# Redesigning a nanobody against a bacterial cyclic nucleotide-binding domain protein

The target is a cyclic nucleotide-binding domain-containing protein from Bacteria.

Target sequence: MAATESKLWYLEQINLFKNLSPEEMSEIDQRAVMKSAEKNQFIYFPEEPSKVIYFLKRGRVKIGSYSEDGKEILKTVLYPGEVFGEMGILGESKRRDFAIAMDKDTRLCTLSIEEMKQIMSGNSELSLAVTKMIGEKLRKVELKLESVIFKDARTRVVDLIKEMGESYGVKVGEETLIKHNLTHQDIANLTATSRQTVTTILNELKELDLIYMERNRFLVRDLNALK

Starting nanobody, numbered sequentially along the chain: QVQLQESGGGLVQAGGSLRLSCAASGSISEFDYWGWYRQAPGKQRELVAVIMADNSYDADSVKGRFTISRDNAKNTVYLQMDSLRPEDTAVYYCNAIIFGEGKKTYWGQGTQVTVSS

Folding the sequences together gives this model.
Amino acid sequence: MAATESKLWYLEQINLFKNLSPEEMSEIDQRAVMKSAEKNQFIYFPEEPSKVIYFLKRGRVKIGSYSEDGKEILKTVLYPGEVFGEMGILGESKRRDFAIAMDKDTRLCTLSIEEMKQIMSGNSELSLAVTKMIGEKLRKVELKLESVIFKDARTRVVDLIKEMGESYGVKVGEETLIKHNLTHQDIANLTATSRQTVTTILNELKELDLIYMERNRFLVRDLNALK
Amino acid sequence: QVQLQESGGGLVQAGGSLRLSCAASGSISEFDYWGWYRQAPGKQRELVAVIMADNSYDADSVKGRFTISRDNAKNTVYLQMDSLRPEDTAVYYCNAIIFGEGKKTYWGQGTQVTVSS
């Protein structure tokens, strides 16, 4: 069986690697390791050595930290095709965050930070692609800060629903189904507001017939027009 | 491999009723979503009704007249259509989604519903 849709086929789907030669892809394929994670399994913990870069093949991963009283603070959700754990390339010695699989049978391709650095040193185009990826992550953080400063909570919640629909949704007719499996508290953390405010906003969207919802799913009537 | 097959369409007088069925065959996991859509000539396909794990929802155009339901034992979804109007005339399509591995969407071939005045 193609566990398989092979490691190489999956690697070829990763945008970071799309311009690599067959020889370069073969080198990555030889060094990369496939890994599976169960729902709620830690991929890595805070204070763990930052030695592995991860390429998300299947499922979702949440990135977060713990407050002083042990409360989980969700920072972001990653979707298939995204890269994480990369801060070791930038000199991070120990993880500052956790990474936890959100879905059953989450699949990852892994490469050691040292191996990744070796490949990058022999390929300036890959090094530029990694630099661009990190710059795009920085830009996302800047946009989130701007959003918290200048947008109201309703707009931030709507923007999150649009992001989830574009990244994880299934379009069906004009509608988009999103099996998000997030609590209202998770949404509150992702949008920098309170759980109570999220619940109020979602009920307003429901009353306006802009979404149908149940505990772990949204059906968005028209994702592009949602506001 | 999953296939959806609609039945129960036909010609009916305004004010009448029809019950559409859509049965899934093949090796089947439980679906995360069942939907009924319709497409009238010259119009875009539109959502009519949906049923998910615990809840069902109807489009405004059919609210109070159509009821979606399911029988998980038969892997079948139904659309009870009451108080039919000529503007309900369309091809009705069944849809189902599995969010599991590979997120899979299945559509039936459609069944014609014609409501005469």

The structures here are models, and every effect on binding is a computed judgement, drawn from how a structure prediction model scored the interface, not a laboratory measurement.

## D58->I and G102->Q

Round 1 combined D58->I in CDR2 with G102->Q in CDR3, and the predicted effect on binding was negligible. In the starting design, the binder's D58 only grazed the target's Y212, and its G102 only grazed the target's R58. Neither replacement made a lasting contact with the target. With so little touching before or after, a flat result is probably what one should expect. The baseline remained the starting design.

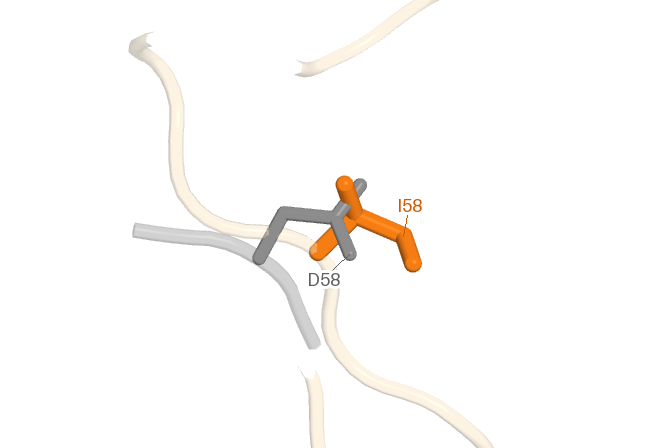
Close-up of D58->I, with the old side chain in gray and the new one in orange; target residues would be blue, but none is close enough to be drawn. Here and below, any dashes link polar atoms that lie close in one sampled model; the text follows the consensus of the predictions, so the two can differ.

## A53->W and K103->M

Round 2 paired A53->W in CDR2 with K103->M in CDR3, and the model judged the double mutant less likely to bind. The backbone of A53 had hydrogen-bonded to the target's E214, while the K103 side chain had hydrogen-bonded to the backbone of the target's Y168 and lain against Y168 and V170. Methionine cannot make that hydrogen bond, which may have contributed, as may the bulk of tryptophan. The variant had no reliable modelled placement, so its new contacts are unknown and the two effects cannot be separated. The baseline was unchanged.

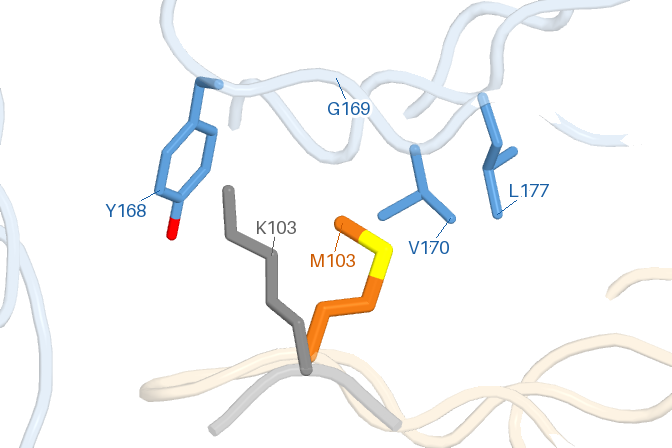
Close-up of K103->M, laid onto the earlier design's pose, with target residues Y168, G169, V170 and L177.

## D32->Q and E101->N

Round 3 brought D32->Q in CDR1 and E101->N in CDR3, and the modelled interface deteriorated. Both mutations removed a negative charge that had faced positive target residues: D32 had formed salt bridges with K179 and R217, and E101 with R58 and R107. E101 also sat near the target's D105, an unfavorable neighbor. Losing the charge pairing is a likely reason for the drop, though the model gave no dependable pose to confirm it. Neither mutation was kept.

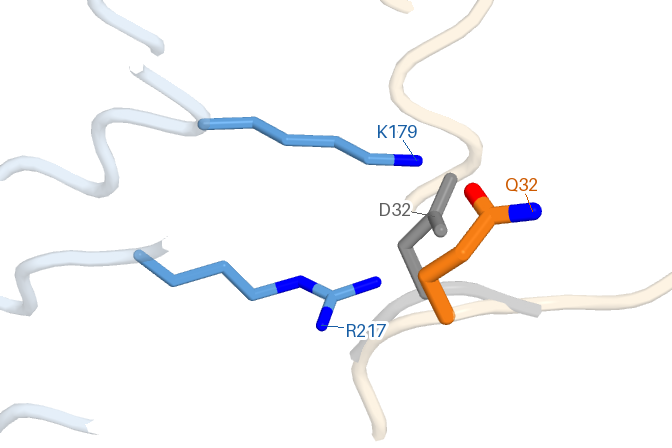
Close-up of D32->Q, laid onto the earlier design's pose, with target residues K179 and R217.

## Y57->F and F99->Y

Round 4 joined Y57->F in CDR2 to F99->Y in CDR3; together they scored below the baseline. The Y57 side chain had packed against the target's Y212 and hydrogen-bonded to the backbone of M213. Phenylalanine keeps the ring but lacks the hydroxyl, so that bond would be lost. F99 had rested among the target's Y168, V170, L177, I178 and K179, where tyrosine would add a polar group. Either change could be to blame, and no trustworthy pose emerged to decide. The baseline still had Y57 and F99.

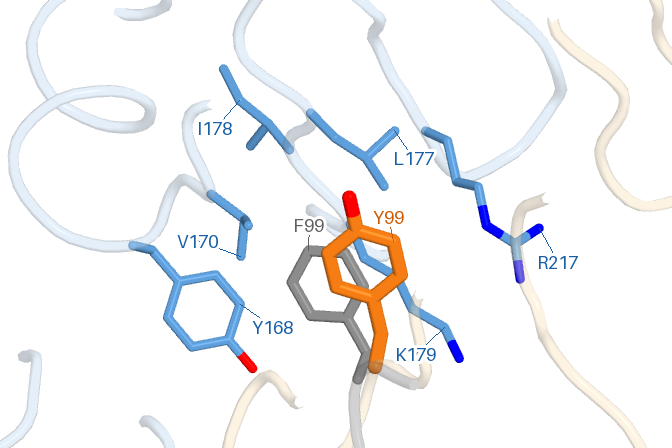
Close-up of F99->Y, laid onto the earlier design's pose, with target residues Y168, V170, L177, I178, K179 and R217.

## Y33->P and E101->Y

Round 5 put Y33->P in CDR1 together with E101->Y in CDR3, and the pair is predicted to diminish binding. Y33 had covered a greasy patch of the target made by V172, L177 and L219. Proline is smaller and has no aromatic ring, so it probably covers that patch less well. E101->Y also gave up the negative charge facing R58 and R107. The model could not place this variant securely, and the baseline stayed put.

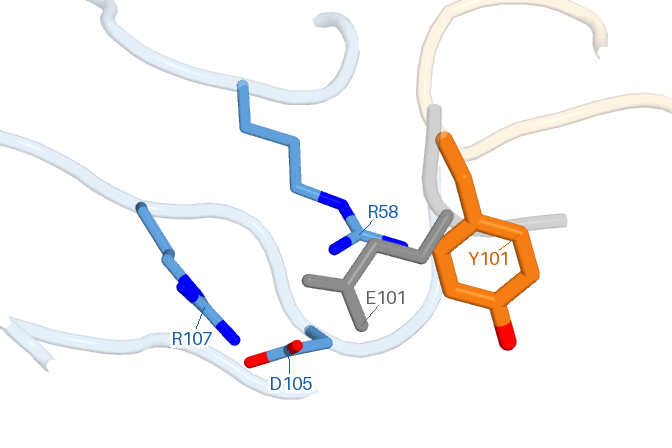
Close-up of E101->Y, laid onto the earlier design's pose, with target residues R58, D105 and R107.

## D54->Y

Round 6 tested D54->Y in CDR2 by itself, and the predicted effect was negative. D54 had used its backbone, not its side chain, to hydrogen-bond to the target's E214. The loss therefore cannot be read simply as a missing side-chain bond; a large aromatic residue may have disturbed the loop that holds this backbone in place. The new pose was too uncertain to check. D54 stayed in the baseline.

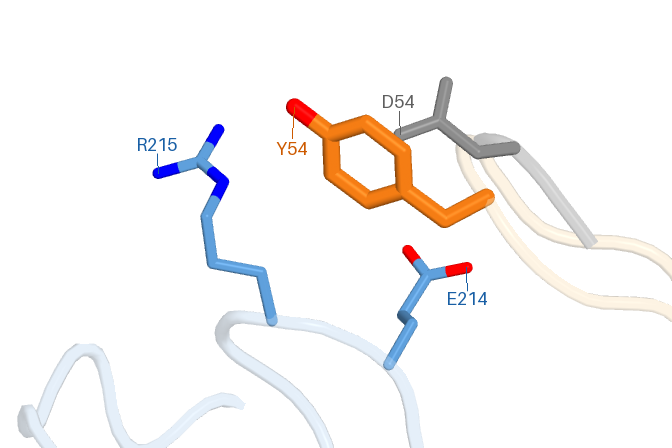
Close-up of D54->Y, laid onto the earlier design's pose, with target residues E214 and R215.

## Y33->I and D54->N

Round 7 combined Y33->I in CDR1 with D54->N in CDR2, and the model again favored the baseline. Isoleucine is hydrophobic, as the patch of V172, L177 and L219 on the target would seem to invite, but it lacks tyrosine's flat ring, which may matter here. D54->N is a much gentler change than tyrosine, yet it touched the same loop whose backbone met E214. The variant's placement was unclear, so the blame cannot be assigned. Both original residues were retained.

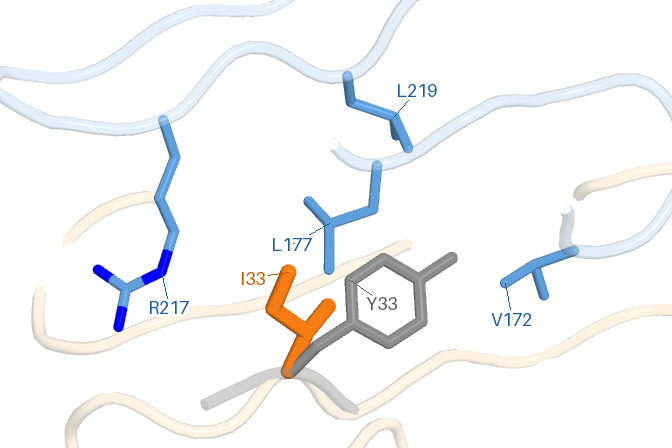
Close-up of Y33->I, laid onto the earlier design's pose, with target residues V172, L177, R217 and L219.

## M52->L

Round 8 made one mutation, M52->L in CDR2, and it is predicted to boost binding. M52 had packed against the target's E214 and R217. L52 instead packed against Y212, M213 and E214, and the neighboring binder residue A53 also came to rest on E214. Leucine's compact, branched hydrophobic side chain probably suits the surface offered by Y212 and M213. As the only change, M52->L earns the credit. The baseline now carried L52.

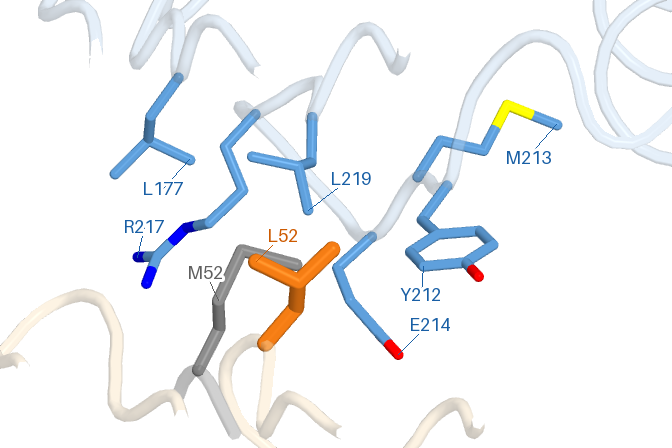
Close-up of M52->L, with target residues L177, Y212, M213, E214, R217 and L219.

## Y57->F and E101->K

Round 9 set Y57->F in CDR2 beside E101->K in CDR3, and the modelled interface deteriorated sharply. In this baseline E101 formed a salt bridge with the target's R58, so lysine would place positive charge against positive charge, a plausible source of repulsion. Y57->F again removed the hydroxyl that bonded to the backbone of M213. Without a dependable pose, the large loss belongs to the pair. The baseline did not change.

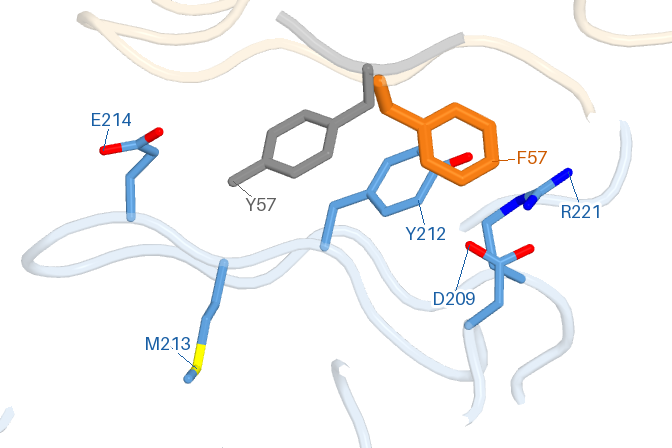
Close-up of Y57->F, laid onto the earlier design's pose, with target residues D209, Y212, M213, E214 and R221.

## Y33->R and E101->F

Round 10 introduced Y33->R in CDR1 and E101->F in CDR3, and the result scored far below the baseline. Arginine would bring a positive charge to the hydrophobic patch of V172, L177 and L219 on the target, a poor match that likely hurt. Phenylalanine at 101 could not maintain the salt bridge with R58. The model offered no firm placement, leaving the shares of blame open. Y33 and E101 remained.

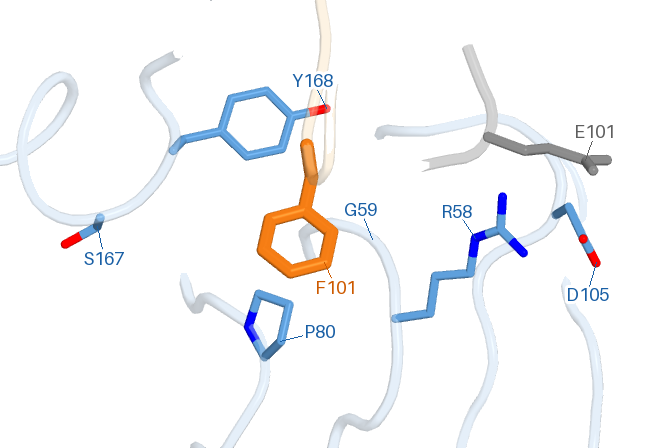
Close-up of E101->F, laid onto the earlier design's pose, with target residues R58, G59, P80, D105, S167 and Y168.

## Y33->F and F99->V

Round 11 coupled Y33->F in CDR1 with F99->V in CDR3, and by the model the pair is much more likely to bind. F33 kept its packing on the target's V172 and L219 but lost L177. V99 touched only Y168 and K179, fewer residues than F99 had. Elsewhere, the binder's Y37 gained packing on G173 and E175, while V50 lost L219. The contact changes are mixed and do not explain so large a gain; the smaller valine may have let the interface settle differently. Both mutations joined L52 in the baseline.

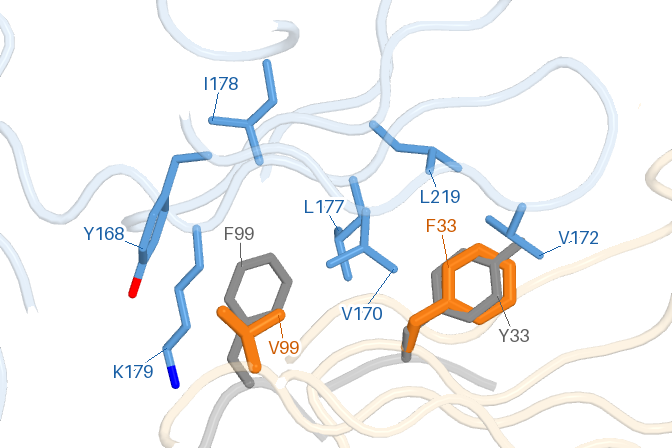
Close-up of F99->V and Y33->F, with target residues Y168, V170, V172, L177, I178, K179 and L219.

## D32->L and V99->I

Round 12 matched D32->L in CDR1 with V99->I in CDR3, and predicted binding declined. D32 had held salt bridges to the target's K179 and R217, plus a backbone hydrogen bond to R217; L32 made no lasting contact. I99 left Y168 and K179 and packed on Y66, as the whole binder adopted a different pose. Loss of the negative charge at 32 is a reasonable suspect, but the larger side chain at 99 may also have contributed. D32 and V99 stayed.

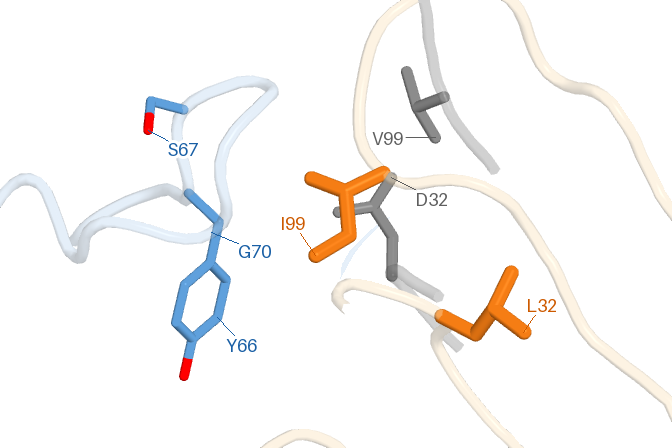
Close-up of V99->I and D32->L, with the old binder laid onto the new pose and target residues Y66, S67 and G70.

## T105->N

Round 13 tried T105->N in CDR3 alone, and the prediction barely moved. T105 had only brushed the target's V170, whereas the N105 side chain hydrogen-bonded to the backbone of K171. An added hydrogen bond need not bring a net gain, perhaps because polar groups must give up water to form it. The baseline kept T105.

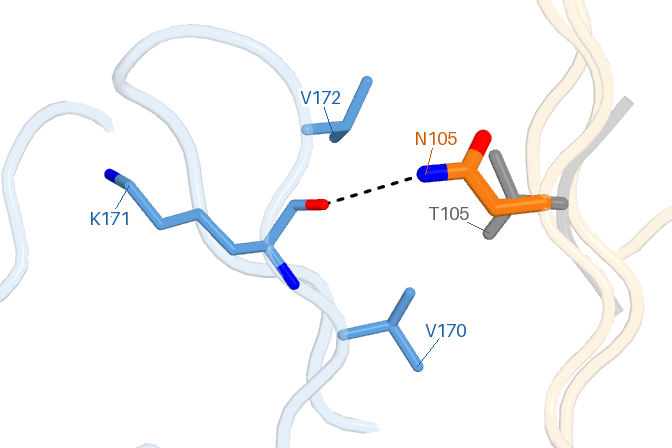
Close-up of T105->N, with target residues V170, K171 and V172.

## E101->Q and T105->M

Round 14 changed two CDR3 residues, E101->Q and T105->M, and the model scored the result level with the baseline. By this stage E101 hardly met the target's R58, and Q101 made no steady contact. M105 gained packing on V172. Removing the charge at 101 probably cost little because its contact was already weak, though a small loss could be hidden by a small gain at 105. Neither mutation was adopted.

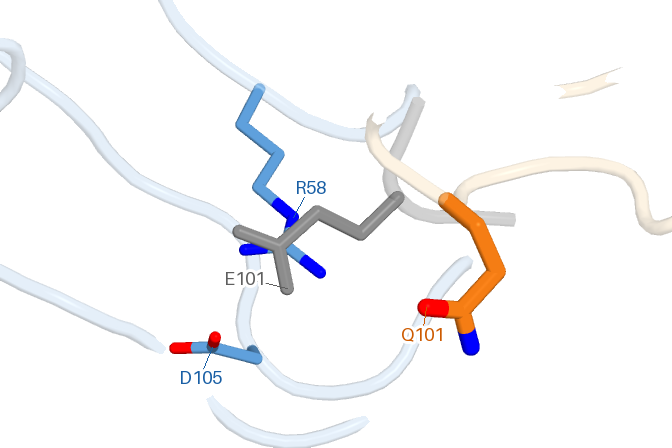
Close-up of E101->Q, with target residues R58 and D105.

## A53->G and K103->S

Round 15 joined A53->G in CDR2 to K103->S in CDR3, and the modelled interface improved. G53 still only skimmed the target's E214 and R217. S103 gave up lysine's hydrogen bond to the backbone of Y168 and merely brushed V170. The binder's N55 side chain gained a hydrogen bond to the backbone of M213, but its bond to E214 disappeared, as did one from Y57 to E214 and one from the D58 backbone to Y212. These contacts do not account for the gain, and the two mutations share the credit. The baseline took on G53 and S103.

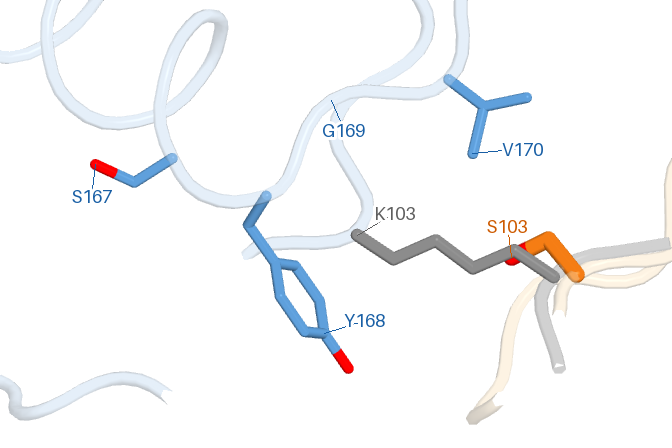
Close-up of K103->S, with target residues S167, Y168, G169 and V170.

## D32->G and L52->I

Round 16 combined D32->G in CDR1 with L52->I in CDR2, and the predicted effect was strongly negative. Glycine has no side chain to pair with the target's K179 and R217, so losing those salt bridges probably hurt. L52 had packed on Y212, M213, E214 and L219; isoleucine is equally greasy but differently branched, and its effect cannot be isolated. No secure pose was found. D32 and L52 were kept.

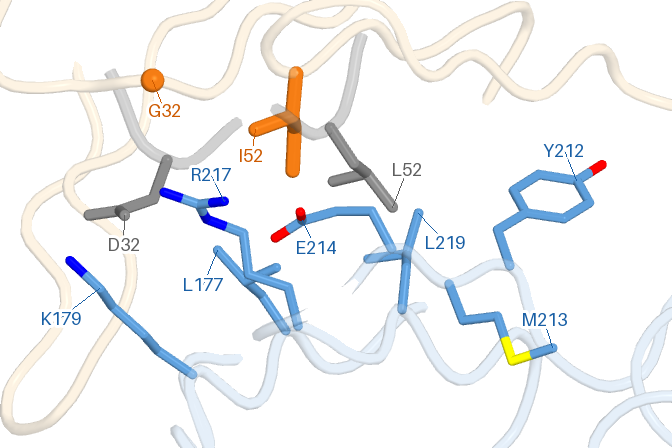
Close-up of L52->I and D32->G, laid onto the earlier design's pose, with target residues L177, K179, Y212, M213, E214, R217 and L219.

## N55->K

Round 17 examined N55->K in CDR2, and the model saw no meaningful difference. K55 still packed on the target's E214, but the side-chain hydrogen bond to the backbone of M213 was gone. The binder's D54 moved near the like-charged E214, and D32 lost its backbone bond to R217. Lysine's attraction to the negative E214 may have offset these losses. N55 stayed in the baseline.

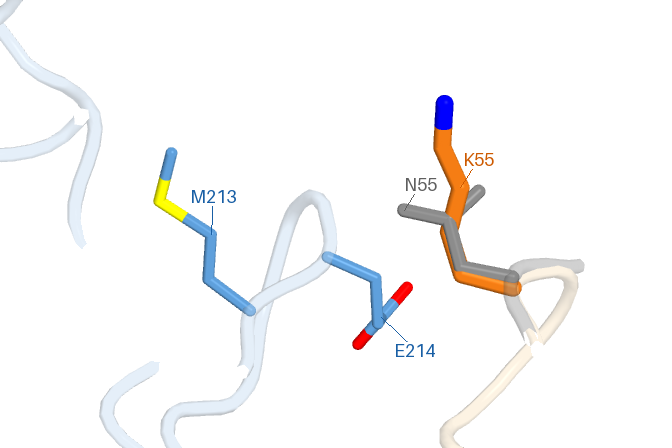
Close-up of N55->K, with target residues M213 and E214.

## The final design

The best design was the baseline set in round 15, carrying Y33->F, M52->L, A53->G, F99->V and K103->S. It is predicted to bind far better than the starting design, with moderate confidence in its modelled interface.

Final nanobody: QVQLQESGGGLVQAGGSLRLSCAASGSISEFDFWGWYRQAPGKQRELVAVILGDNSYDADSVKGRFTISRDNAKNTVYLQMDSLRPEDTAVYYCNAIIVGEGSKTYWGQGTQVTVSS

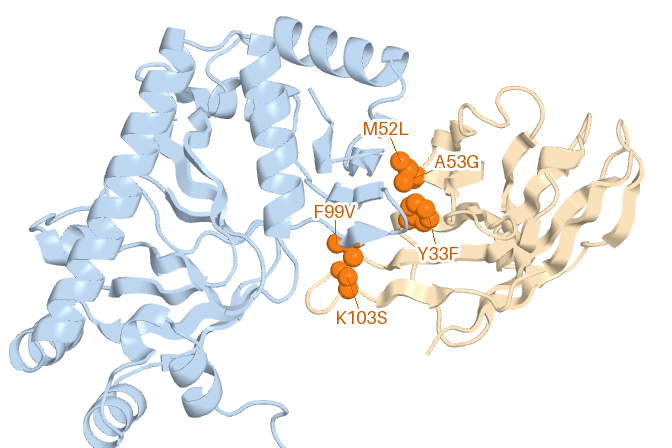
The whole final complex, with the target in pale blue, the binder in pale orange and the side chains that differ from the start as orange spheres.

## What this target wants from a binder

The predictions favor a negative charge at binder position 32, facing the target's K179 and R217. Glutamine, leucine and glycine there all accompanied losses, though always with a second mutation. Position 33 appears to want an aromatic ring over V172 and L219: phenylalanine was in a winning pair, while proline, isoleucine and arginine were in losing ones.

In CDR2, leucine at 52 has the clearest support, having improved the prediction alone against Y212, M213 and E214. Keep D54, whose replacement by tyrosine alone was unfavorable, and preferably Y57, whose hydroxyl reaches the backbone of M213. A small residue looks safer than tryptophan at 53. Position 55 tolerated lysine.

In CDR3, valine at 99 and serine at 103 belonged to improved designs, but neither was tested alone. Avoid assuming that a larger side chain or an extra contact will help. E101 seemed to matter more while it paired with R58; once that contact weakened, glutamine was tolerated alongside a change at 105.

The binder's Y37, V50, I97 and W107 also line the modelled interface, mostly against hydrophobic target residues such as V172. They were never varied, so keeping them is the cautious choice, not a tested rule.